# Fitting a minibinder to ribosomal RNA large subunit methyltransferase H

How can a small protein cover a greasy surface that has charges in and around it? Ribosomal RNA large subunit methyltransferase H poses this problem at a site where F23, F126, L130, L133 and I134 lie near E22, R26, E137 and R141. Covering nonpolar atoms is generally favorable, while taking water away from a charge has a cost. The structures and binding effects described here all come from computation, not measurement.

Target sequence: MKILLLSFTRSEEKYIVEGVTEFEKRIKKYNSFETKIIKAKAESNSTEQLKAEAKLLEQYFASDSIVVLMDEQGKQFTSKKFSDFLQSKMNTGIKNLVFVIGGAYGFSDEIKKKANDLISLSPLTFPHQLAKLIFCEQLYRAFTILKGEKYHHQ

Starting binder, 67 residues with two helices facing the site: GEEEEEREEEEERVRDDMELFELYLRVFKKYASKNPESVSDELLEAMEEQLLEFFEFIEEQEEEAEQ

Folding the sequences together gives this model.
């Protein structure tokens, strides 16, 4: 199974990018993983911005892909539940698992209806600039749980 | 022997994970110091608690191995 993390937010300061890169290296020891920034043109209002972002996401809703939106209002997952989610997708033979971190305005209603899942990995509000780092740490943690490794203690 | 190799590999993984956790916390702390209104004290405490829990877990494993 290939895992892809899509983000509309441009990275950010070098020290944050370096942190994300280290987690990427660690995750790749368990499973194929890539991150990609989708460059959406800045628009004058939220409605037009969300339309532009939705258009750029259309290619990822292919029939052989599962698309999961990272949304604070999504279903709240513990680290254990997230690991079970990953195992379930691996067991069903899904080829592509795509996670999306939205831009400043989140996601359009159309994208939310088309997505397979909306989930949240943290009950705490965090800065959008740290979203990739937090996601990568949670993904690494989920793989360590699946392998029975000590990284996760709960 | 085979048992010693397995223990050394596990100890290396634990050290690698400690370094990874420390990097994670350093990025959060650096971001928070540069953007003090953007990172709540609650979020910083949660990240530090995760690192502390990891250290306590390692100490418990080392104590059990020494018995």
């Amino acid at each position: 199974m290939k895992i892809l993390l899509l983000s509309f937010t441009r990275s950010e300061e070098k020290y944050i990018v370096e942190g994300v890169t280290e987690f990427e290296k660690r995750i790749k020891k368990y499973n194929s993983f890539e991150t990609k920034i989708i460059k959406a043109k800045a628009e004058s209002n939220s409605t037009e911005q969300l339309k532009a972002e939705a258009k750029l996401l259309e290619q990822y809703f292919a029939s052989d892909s599962i698309v999961v939106l990272m949304d604070e209002q999504g279903k709240q997952f513990t680290s254990k539940k997230f690991s079970d989610f990953l195992q379930s997708k691996m067991n069903t033979g899904i080829k592509n698992l795509v996670f999306v971190i939205g831009g400043a305005y989140g996601f359009s209603d159309e994208i939310k209806k088309k997505a397979n899942d909306l989930i949240s990995l943290s009950p705490l509000t965090f800065p959008h600039q740290l979203a990739k780092l937090i996601f990568c740490e949670q993904l690494y943690r989920a793989f360590t749980i699946l392998k029975g490794e000590k990284y996760h203690h709960q | 022997g085979e048992e010693e190799e397995e223990r050394e590999e596990e100890e290396e993984r634990v050290r690698d994970d400690m370094e990874l956790f420390e990097l994670y916390l350093r990025v959060f702390k650096k971001y928070a110091s540069k953007n003090p209104e953007s990172v709540s004290d609650e979020l910083l405490e949660a990240m530090e608690e995760q690192l502390l829990e990891f250290f306590e877990f390692i100490e418990e494993q080392e104590e059990e191995a020494e018995q």

Each candidate makes substitutions in the working design, the best binder so far, and is compared with it. Residues belong to the binder unless marked as the target's.

## Candidate 1: Y24→K and K30→H

In helix 1, Y24 lies against target F23, L133 and E137, and K30 against target Y15. What follows if they become lysine and histidine?

Prediction: The pair is predicted to be strongly deleterious, with no reliable binding arrangement. Putting a charge against target F23 and L133 is a plausible cause, though the histidine may contribute.

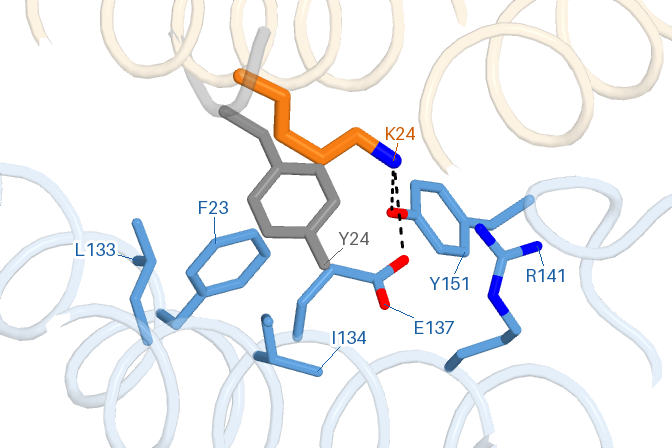
Y24→K near target F23, L133 and E137, with the old side chain gray, the new one orange and target residues blue. Throughout, dashed lines are the polar contacts of just the one model drawn; the discussion ignores those that don't recur across predictions.

## Candidate 2: L20→E and F54→N

L20 nestles among target E22, F23, R26 and Y140, while F54 in helix 2 meets target Y151 and H153. How do polar replacements fare?

Prediction: A strongly deleterious effect is expected, and the binder finds no convincing placement. Both positions give up nonpolar surface, and glutamate may also be repelled by target E22.

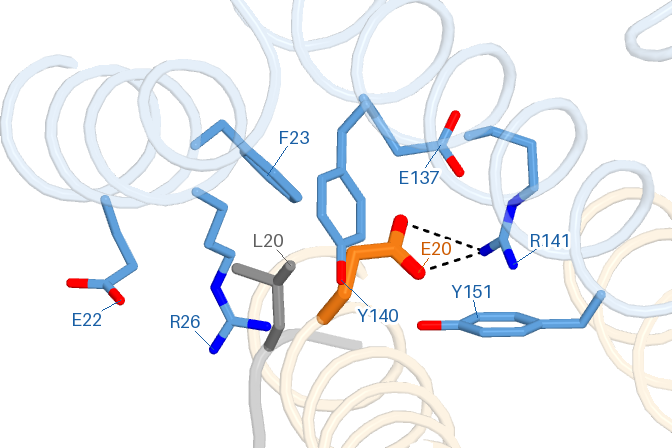
L20→E among target E22, F23, R26 and Y140.

## Candidate 3: D16→Y and K30→D

D16 has a hydrogen bond to target R26 that involves backbone, and K30 rests on target Y15. What do a ring at 16 and a reversed charge at 30 do?

Prediction: The combination is predicted to be neutral and is not kept. Y16 retains the bond and leans on target R26, and D30 still touches target Y15. The binder shifts, gaining some packing but losing the K34 salt bridge to target E13 and the Y31 hydrogen bond to target Q129. Gains and losses may cancel.

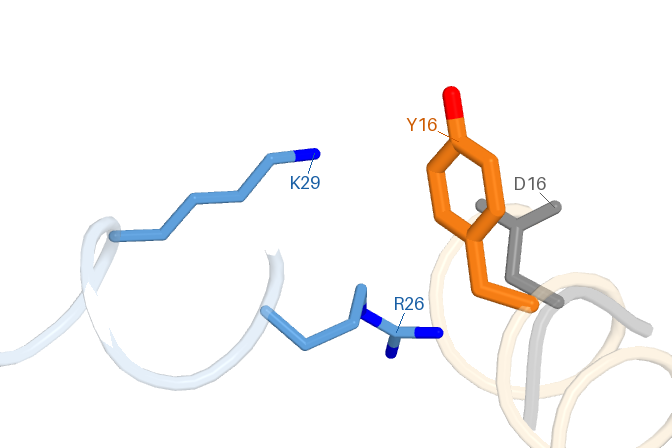
D16→Y beside target R26 and K29.

## Candidate 4: E42→P and F54→L

In helix 2, E42 touches target L124, and F54 touches target Y151 and H153. What comes of proline and leucine here?

Prediction: The modelled effect is strongly deleterious, leaving no dependable complex. Proline may disturb the start of the helix, and leucine may fit less well than the ring.

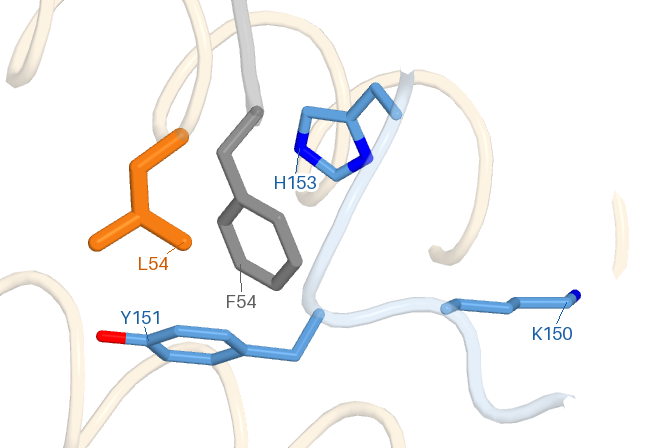
F54→L, overlaid on the earlier design's pose, near target K150, Y151 and H153.

## Candidate 5: V27→I and E66→L

V27 sits against target Y15, I16 and L133, whereas E66, near the end of helix 2, has no lasting target contact. What happens with isoleucine and leucine?

Prediction: This pair is predicted to be beneficial and enters the working design. I27 keeps the same partners, and L66 remains without any. An extra carbon may fill the nonpolar space at 27 better, although the substitutions are not tested separately.

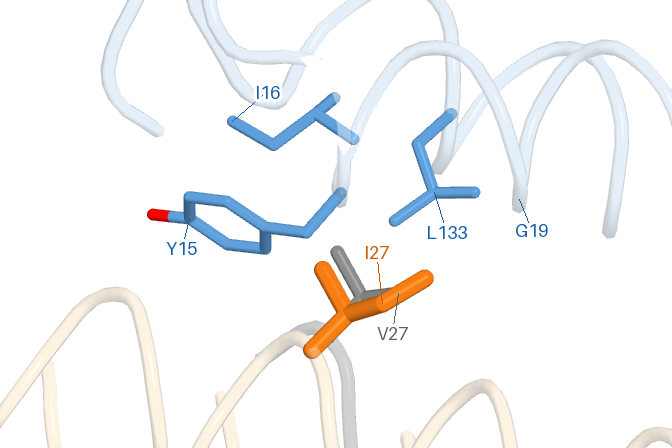
V27→I among target Y15, I16, G19 and L133.

## Candidate 6: D17→Y and K30→P

D17 forms a salt bridge with target R26 and a hydrogen bond with target Y140, and K30 contacts target Y15. How does helix 1 respond to tyrosine and proline?

Prediction: Computation finds the change strongly deleterious, with no trustworthy pose. Tyrosine cannot make the salt bridge, and proline lacks the backbone hydrogen that a helix needs, so either could be responsible.

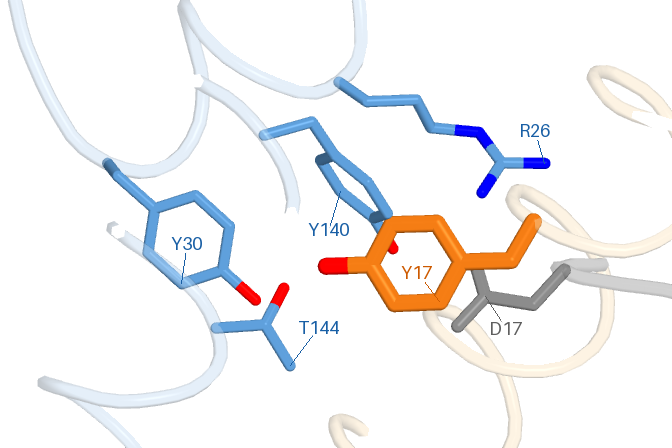
D17→Y, overlaid on the earlier design's pose, near target R26, Y30 and Y140.

## Candidate 7: R13→F and D17→L

R13 only grazes target Y30, Y140 and T144, one helical turn from D17 and its bonds to target R26 and Y140. What if both turn nonpolar?

Prediction: The result is predicted to be strongly deleterious, and the binder's placement becomes uncertain. Leucine cannot replace aspartate's polar bonds, and a rigid ring at 13 may add to the problem.

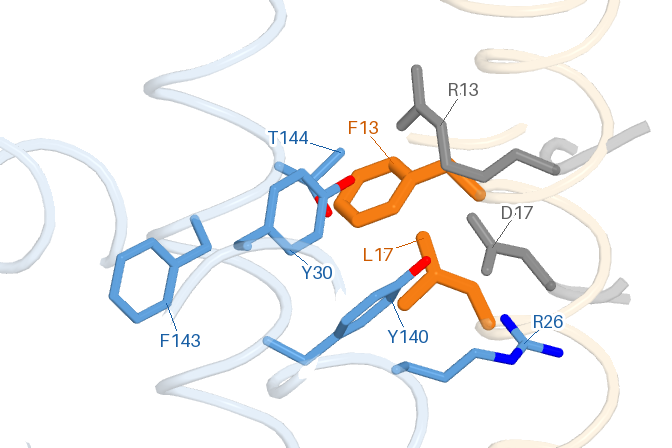
D17→L and R13→F, overlaid on the earlier design's pose, near target R26, Y30 and Y140.

## Candidate 8: D17→E and Y24→R

D17 bonds to target R26 and Y140. Y24 now covers target F23, L133 and I134 and hydrogen-bonds to target E137. What do glutamate and arginine bring?

Prediction: Together they are expected to be deleterious. R24 forms a salt bridge with target E137 but leaves the three nonpolar residues. E17 still touches target Y140 but loses both polar bonds. New salt bridges from E12 and D16 apparently do not repay these losses.

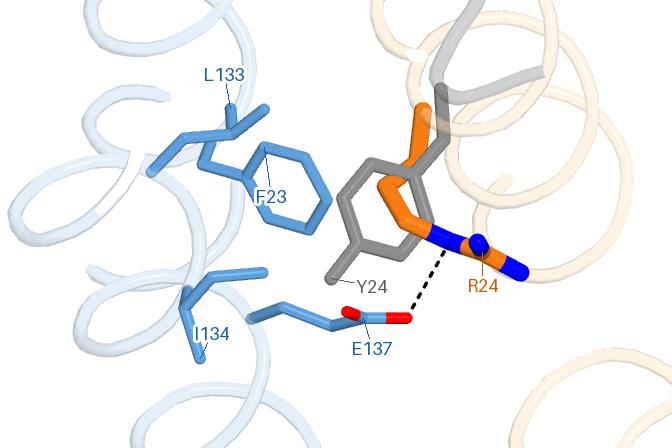
Y24→R beside target F23, L133, I134 and E137.

## Candidate 9: D16→W, Y31→V and F54→Y

D16 bonds to target R26, and Y31 spans target Y15, P127, Q129 and L130. In this working design, F54 lies among target F23, E137, Y140 and R141. What does replacing all three do?

Prediction: The trio is predicted to be strongly deleterious, yielding no credible complex. Valine is probably too short to cover the same ground as Y31, but the added bulk at 16 or the hydroxyl at 54 could also matter.

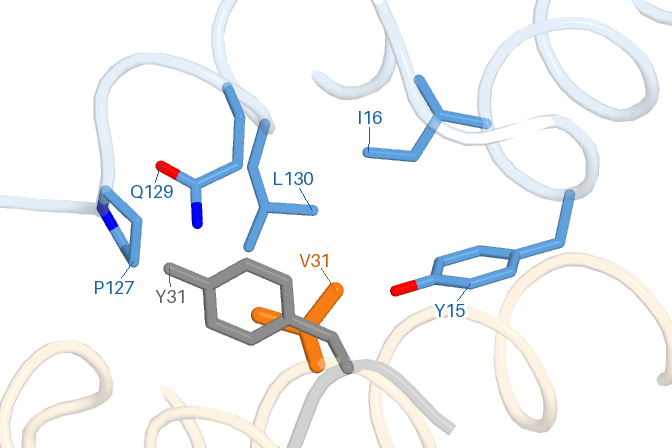
Y31→V near target Y15, P127, Q129 and L130.

## Candidate 10: A46→G and F54→M

A46 touches target L124 and F126, and F54 sits among target F23, E137, Y140 and R141. How do glycine and methionine compare?

Prediction: The computed effect is neutral, and the working design stays. G46 has no steady partner, and M54 touches target Y151 instead. The contacts do not explain why these losses cost so little.

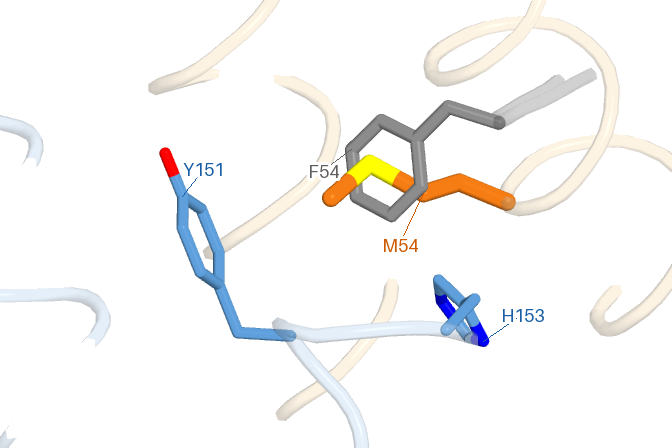
F54→M near target Y151 and H153, with the old binder overlaid on the new pose.

## Candidate 11: D16→W and Y31→L

D16 bonds to target R26, and Y31 reaches across target Y15, P127, Q129 and L130. What about tryptophan and leucine, with F54 left alone?

Prediction: This too is predicted to be strongly deleterious, with no settled pose. Since tyrosine is tolerated at 16 in candidate 3, suspicion falls on losing the ring at 31. Tryptophan accompanies both replacements of Y31, however, so doubt remains.

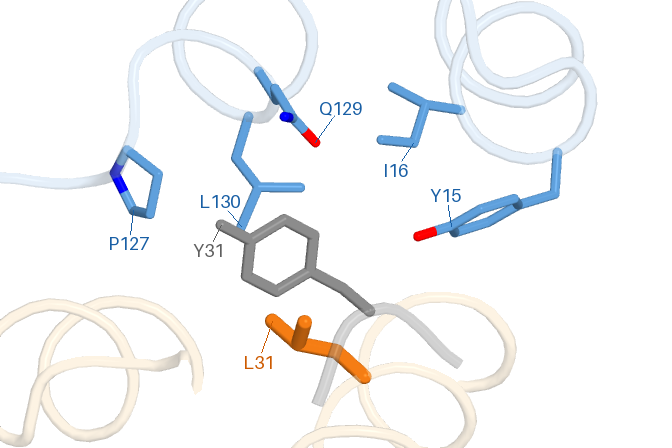
Y31→L, overlaid on the earlier design's pose, near target Y15, P127, Q129 and L130.

## Candidate 12: I27→W and A46→M

I27 contacts target Y15, I16 and L133, and A46 contacts target L124 and F126. What is the effect of enlarging both?

Prediction: Strongly deleterious, according to the modelling, which cannot place the binder reliably. One or both side chains may be too large to let the helices sit close to the target.

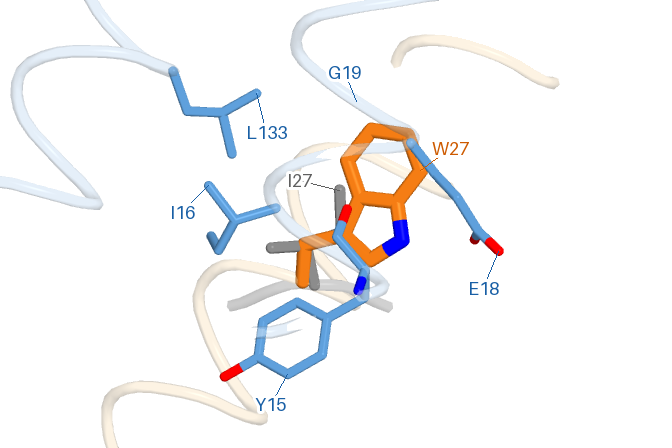
I27→W near target Y15, I16, G19 and L133.

## Candidate 13: D16→E, Q50→I and F57→M

D16 bonds to target R26. In helix 2, Q50 touches target I134 and hydrogen-bonds to target E137, while F57 lies on target R141, T144 and I145. How does this set fare?

Prediction: The set is predicted to be beneficial, and all three are carried forward. E16 keeps its bond and adds a salt bridge to target K29. I50 trades glutamine's partners for target F126, and M57 retains target R141 and T144. The new charge pair and the nonpolar contact at 50 are plausible sources of the gain, but neither is isolated.

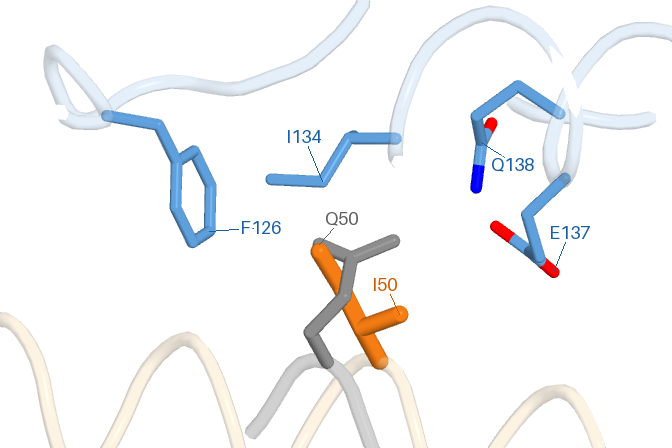
Q50→I near target F126, I134 and E137.

## Candidate 14: R13→F and E42→I

R13 sits near the like charge of target K147, and E42 just brushes target L124. What do nonpolar side chains do at these edges?

Prediction: They are expected to be strongly deleterious. F13 only skims target Y140 and K147, while I42 settles against target L124. The contacts do not account for so large a penalty, though exposing greasy side chains to water may play a part.

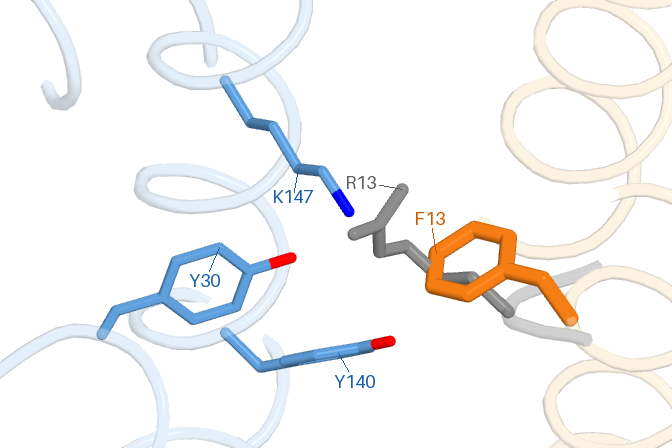
R13→F near target Y30, Y140 and K147.

## Candidate 15: F28→M and K30→L

F28 presses against target L130 and I134, and K30 against target Y15. What changes with methionine and leucine?

Prediction: A deleterious effect is predicted. L30 keeps its partner, but M28 holds only target L130. The binder shifts toward contacts with target Y151 and H153, as L43 and I50 leave target F126 and F54 leaves target F23. The ring at 28 may help seat both helices.

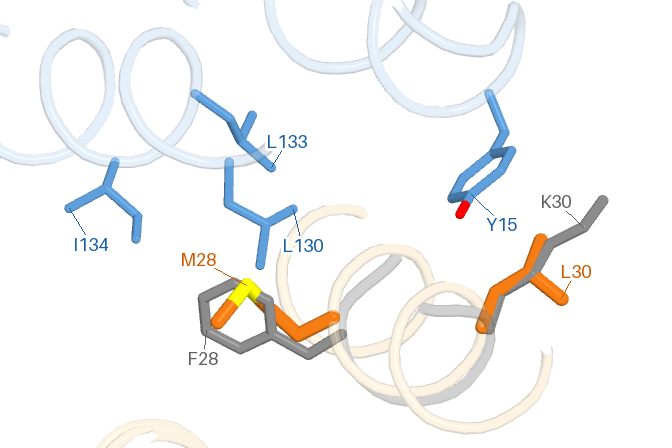
F28→M and K30→L near target Y15, L130, L133 and I134.

## Candidate 16: R13→M and K30→V

R13 lies close to positively charged target K147, and K30 rests on target Y15. Does removing both binder charges matter?

Prediction: The exchange is predicted to be neutral and is not adopted. M13 makes only glancing contacts, and V30 still meets target Y15, while Y24 and I50 pick up target I134. Neither positive charge appears essential.

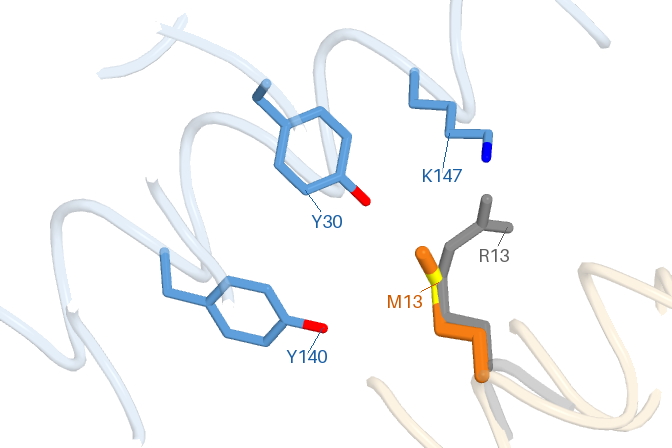
R13→M near target Y30, Y140 and K147.

## Candidate 17: N35→D and L43→H

N35, in the loop between the helices, lightly touches target Y15 and Q129. L43 lies on target F126 and P127. How are aspartate and histidine received?

Prediction: The computed outcome is strongly deleterious, without a well-defined complex. Polar histidine probably suits this nonpolar target loop poorly, although aspartate could also disturb the binder's own loop.

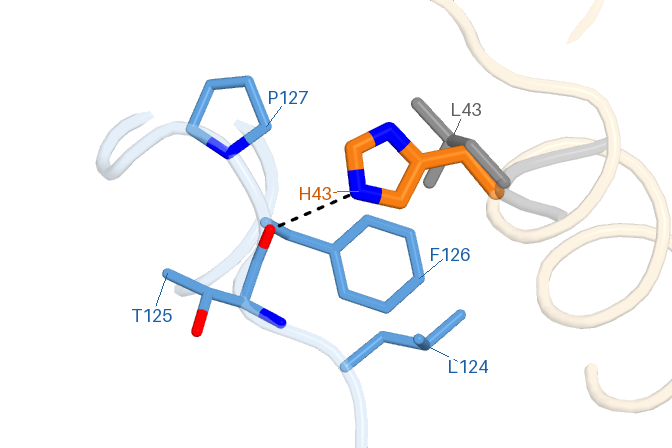
L43→H beside target L124, T125, F126 and P127.

## Candidate 18: I27→M and L43→F

I27 meets target Y15, I16 and L133, and L43 meets target F126 and P127. What happens when both stay nonpolar but change shape?

Prediction: The pair is predicted to be deleterious. M27 keeps its partners and adds target G19, while F43 swaps target P127 for L130. More contact need not mean better fit: methionine's flexibility or phenylalanine's bulk may carry a cost.

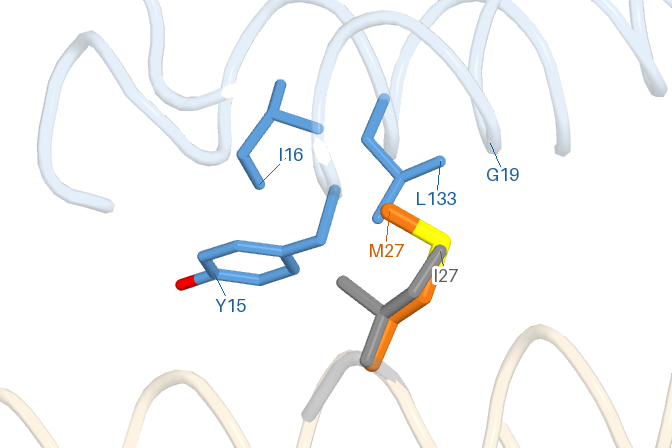
I27→M among target Y15, I16, G19 and L133.

## Candidate 19: Y24→L and L43→I

Y24 lies against target F23 and L133 and hydrogen-bonds to target E137, while L43 covers target F126 and P127. What do leucine and isoleucine offer?

Prediction: A beneficial effect is predicted, and both join the working design. L24 keeps target F23 and L133 but gives up target E137, and I43 retains both partners. Nearby packing rearranges, with I50 gaining target I134 and F28 losing target L130. With candidates 1 and 8, this suggests that nonpolar fit at 24 matters more than a polar bond, though I43 may share the credit.

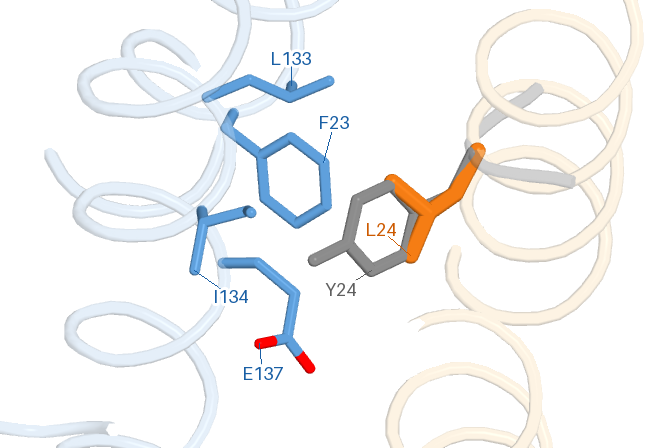
Y24→L beside target F23, L133, I134 and E137.

## What does this target want from a binder?

The best design is candidate 19, carrying D16→E, Y24→L, V27→I, L43→I, Q50→I, F57→M and E66→L. It is predicted to bind far better than the starting binder, with a confidently modelled interface.

Final sequence: GEEEEEREEEEERVREDMELFELLLRIFKKYASKNPESVSDEILEAMEEILLEFFEMIEEQEEEALQ

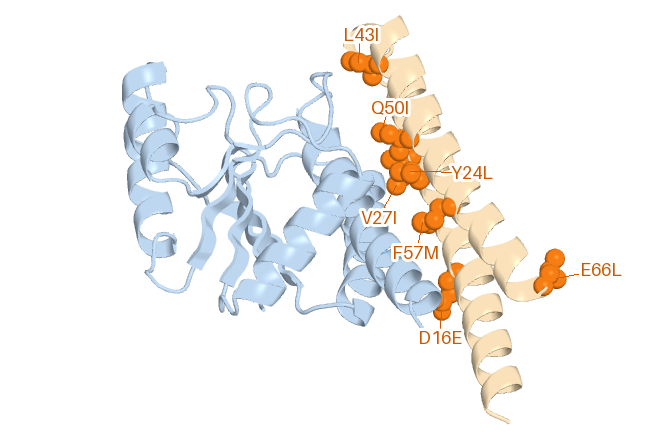
The whole final complex, with the target pale blue, the binder pale orange and side chains that differ from the start as orange spheres.

The predictions favor a nonpolar center of well-fitted side chains, though every candidate changes several residues at once, so single-position preferences are inferences. On helix 1, L20, L24 and I27 cover target F23, L133 and Y15, with rings at 28 and 31 against target I134, P127 and L130. On helix 2, I43 and I50 cover target F126, while F54 and M57 lie along target R141.

Around that center, the predictions favor acidic residues: E16 pairing with target K29, the short D17 bonding to target Y140, and E53 pairing with target R141. Positions 13 and 30 tolerate some variety. The predictions weigh against charges at 20 and 24, replacing D17, F28 or Y31, tryptophan at 27, rings at 13 and 43, and proline in either helix.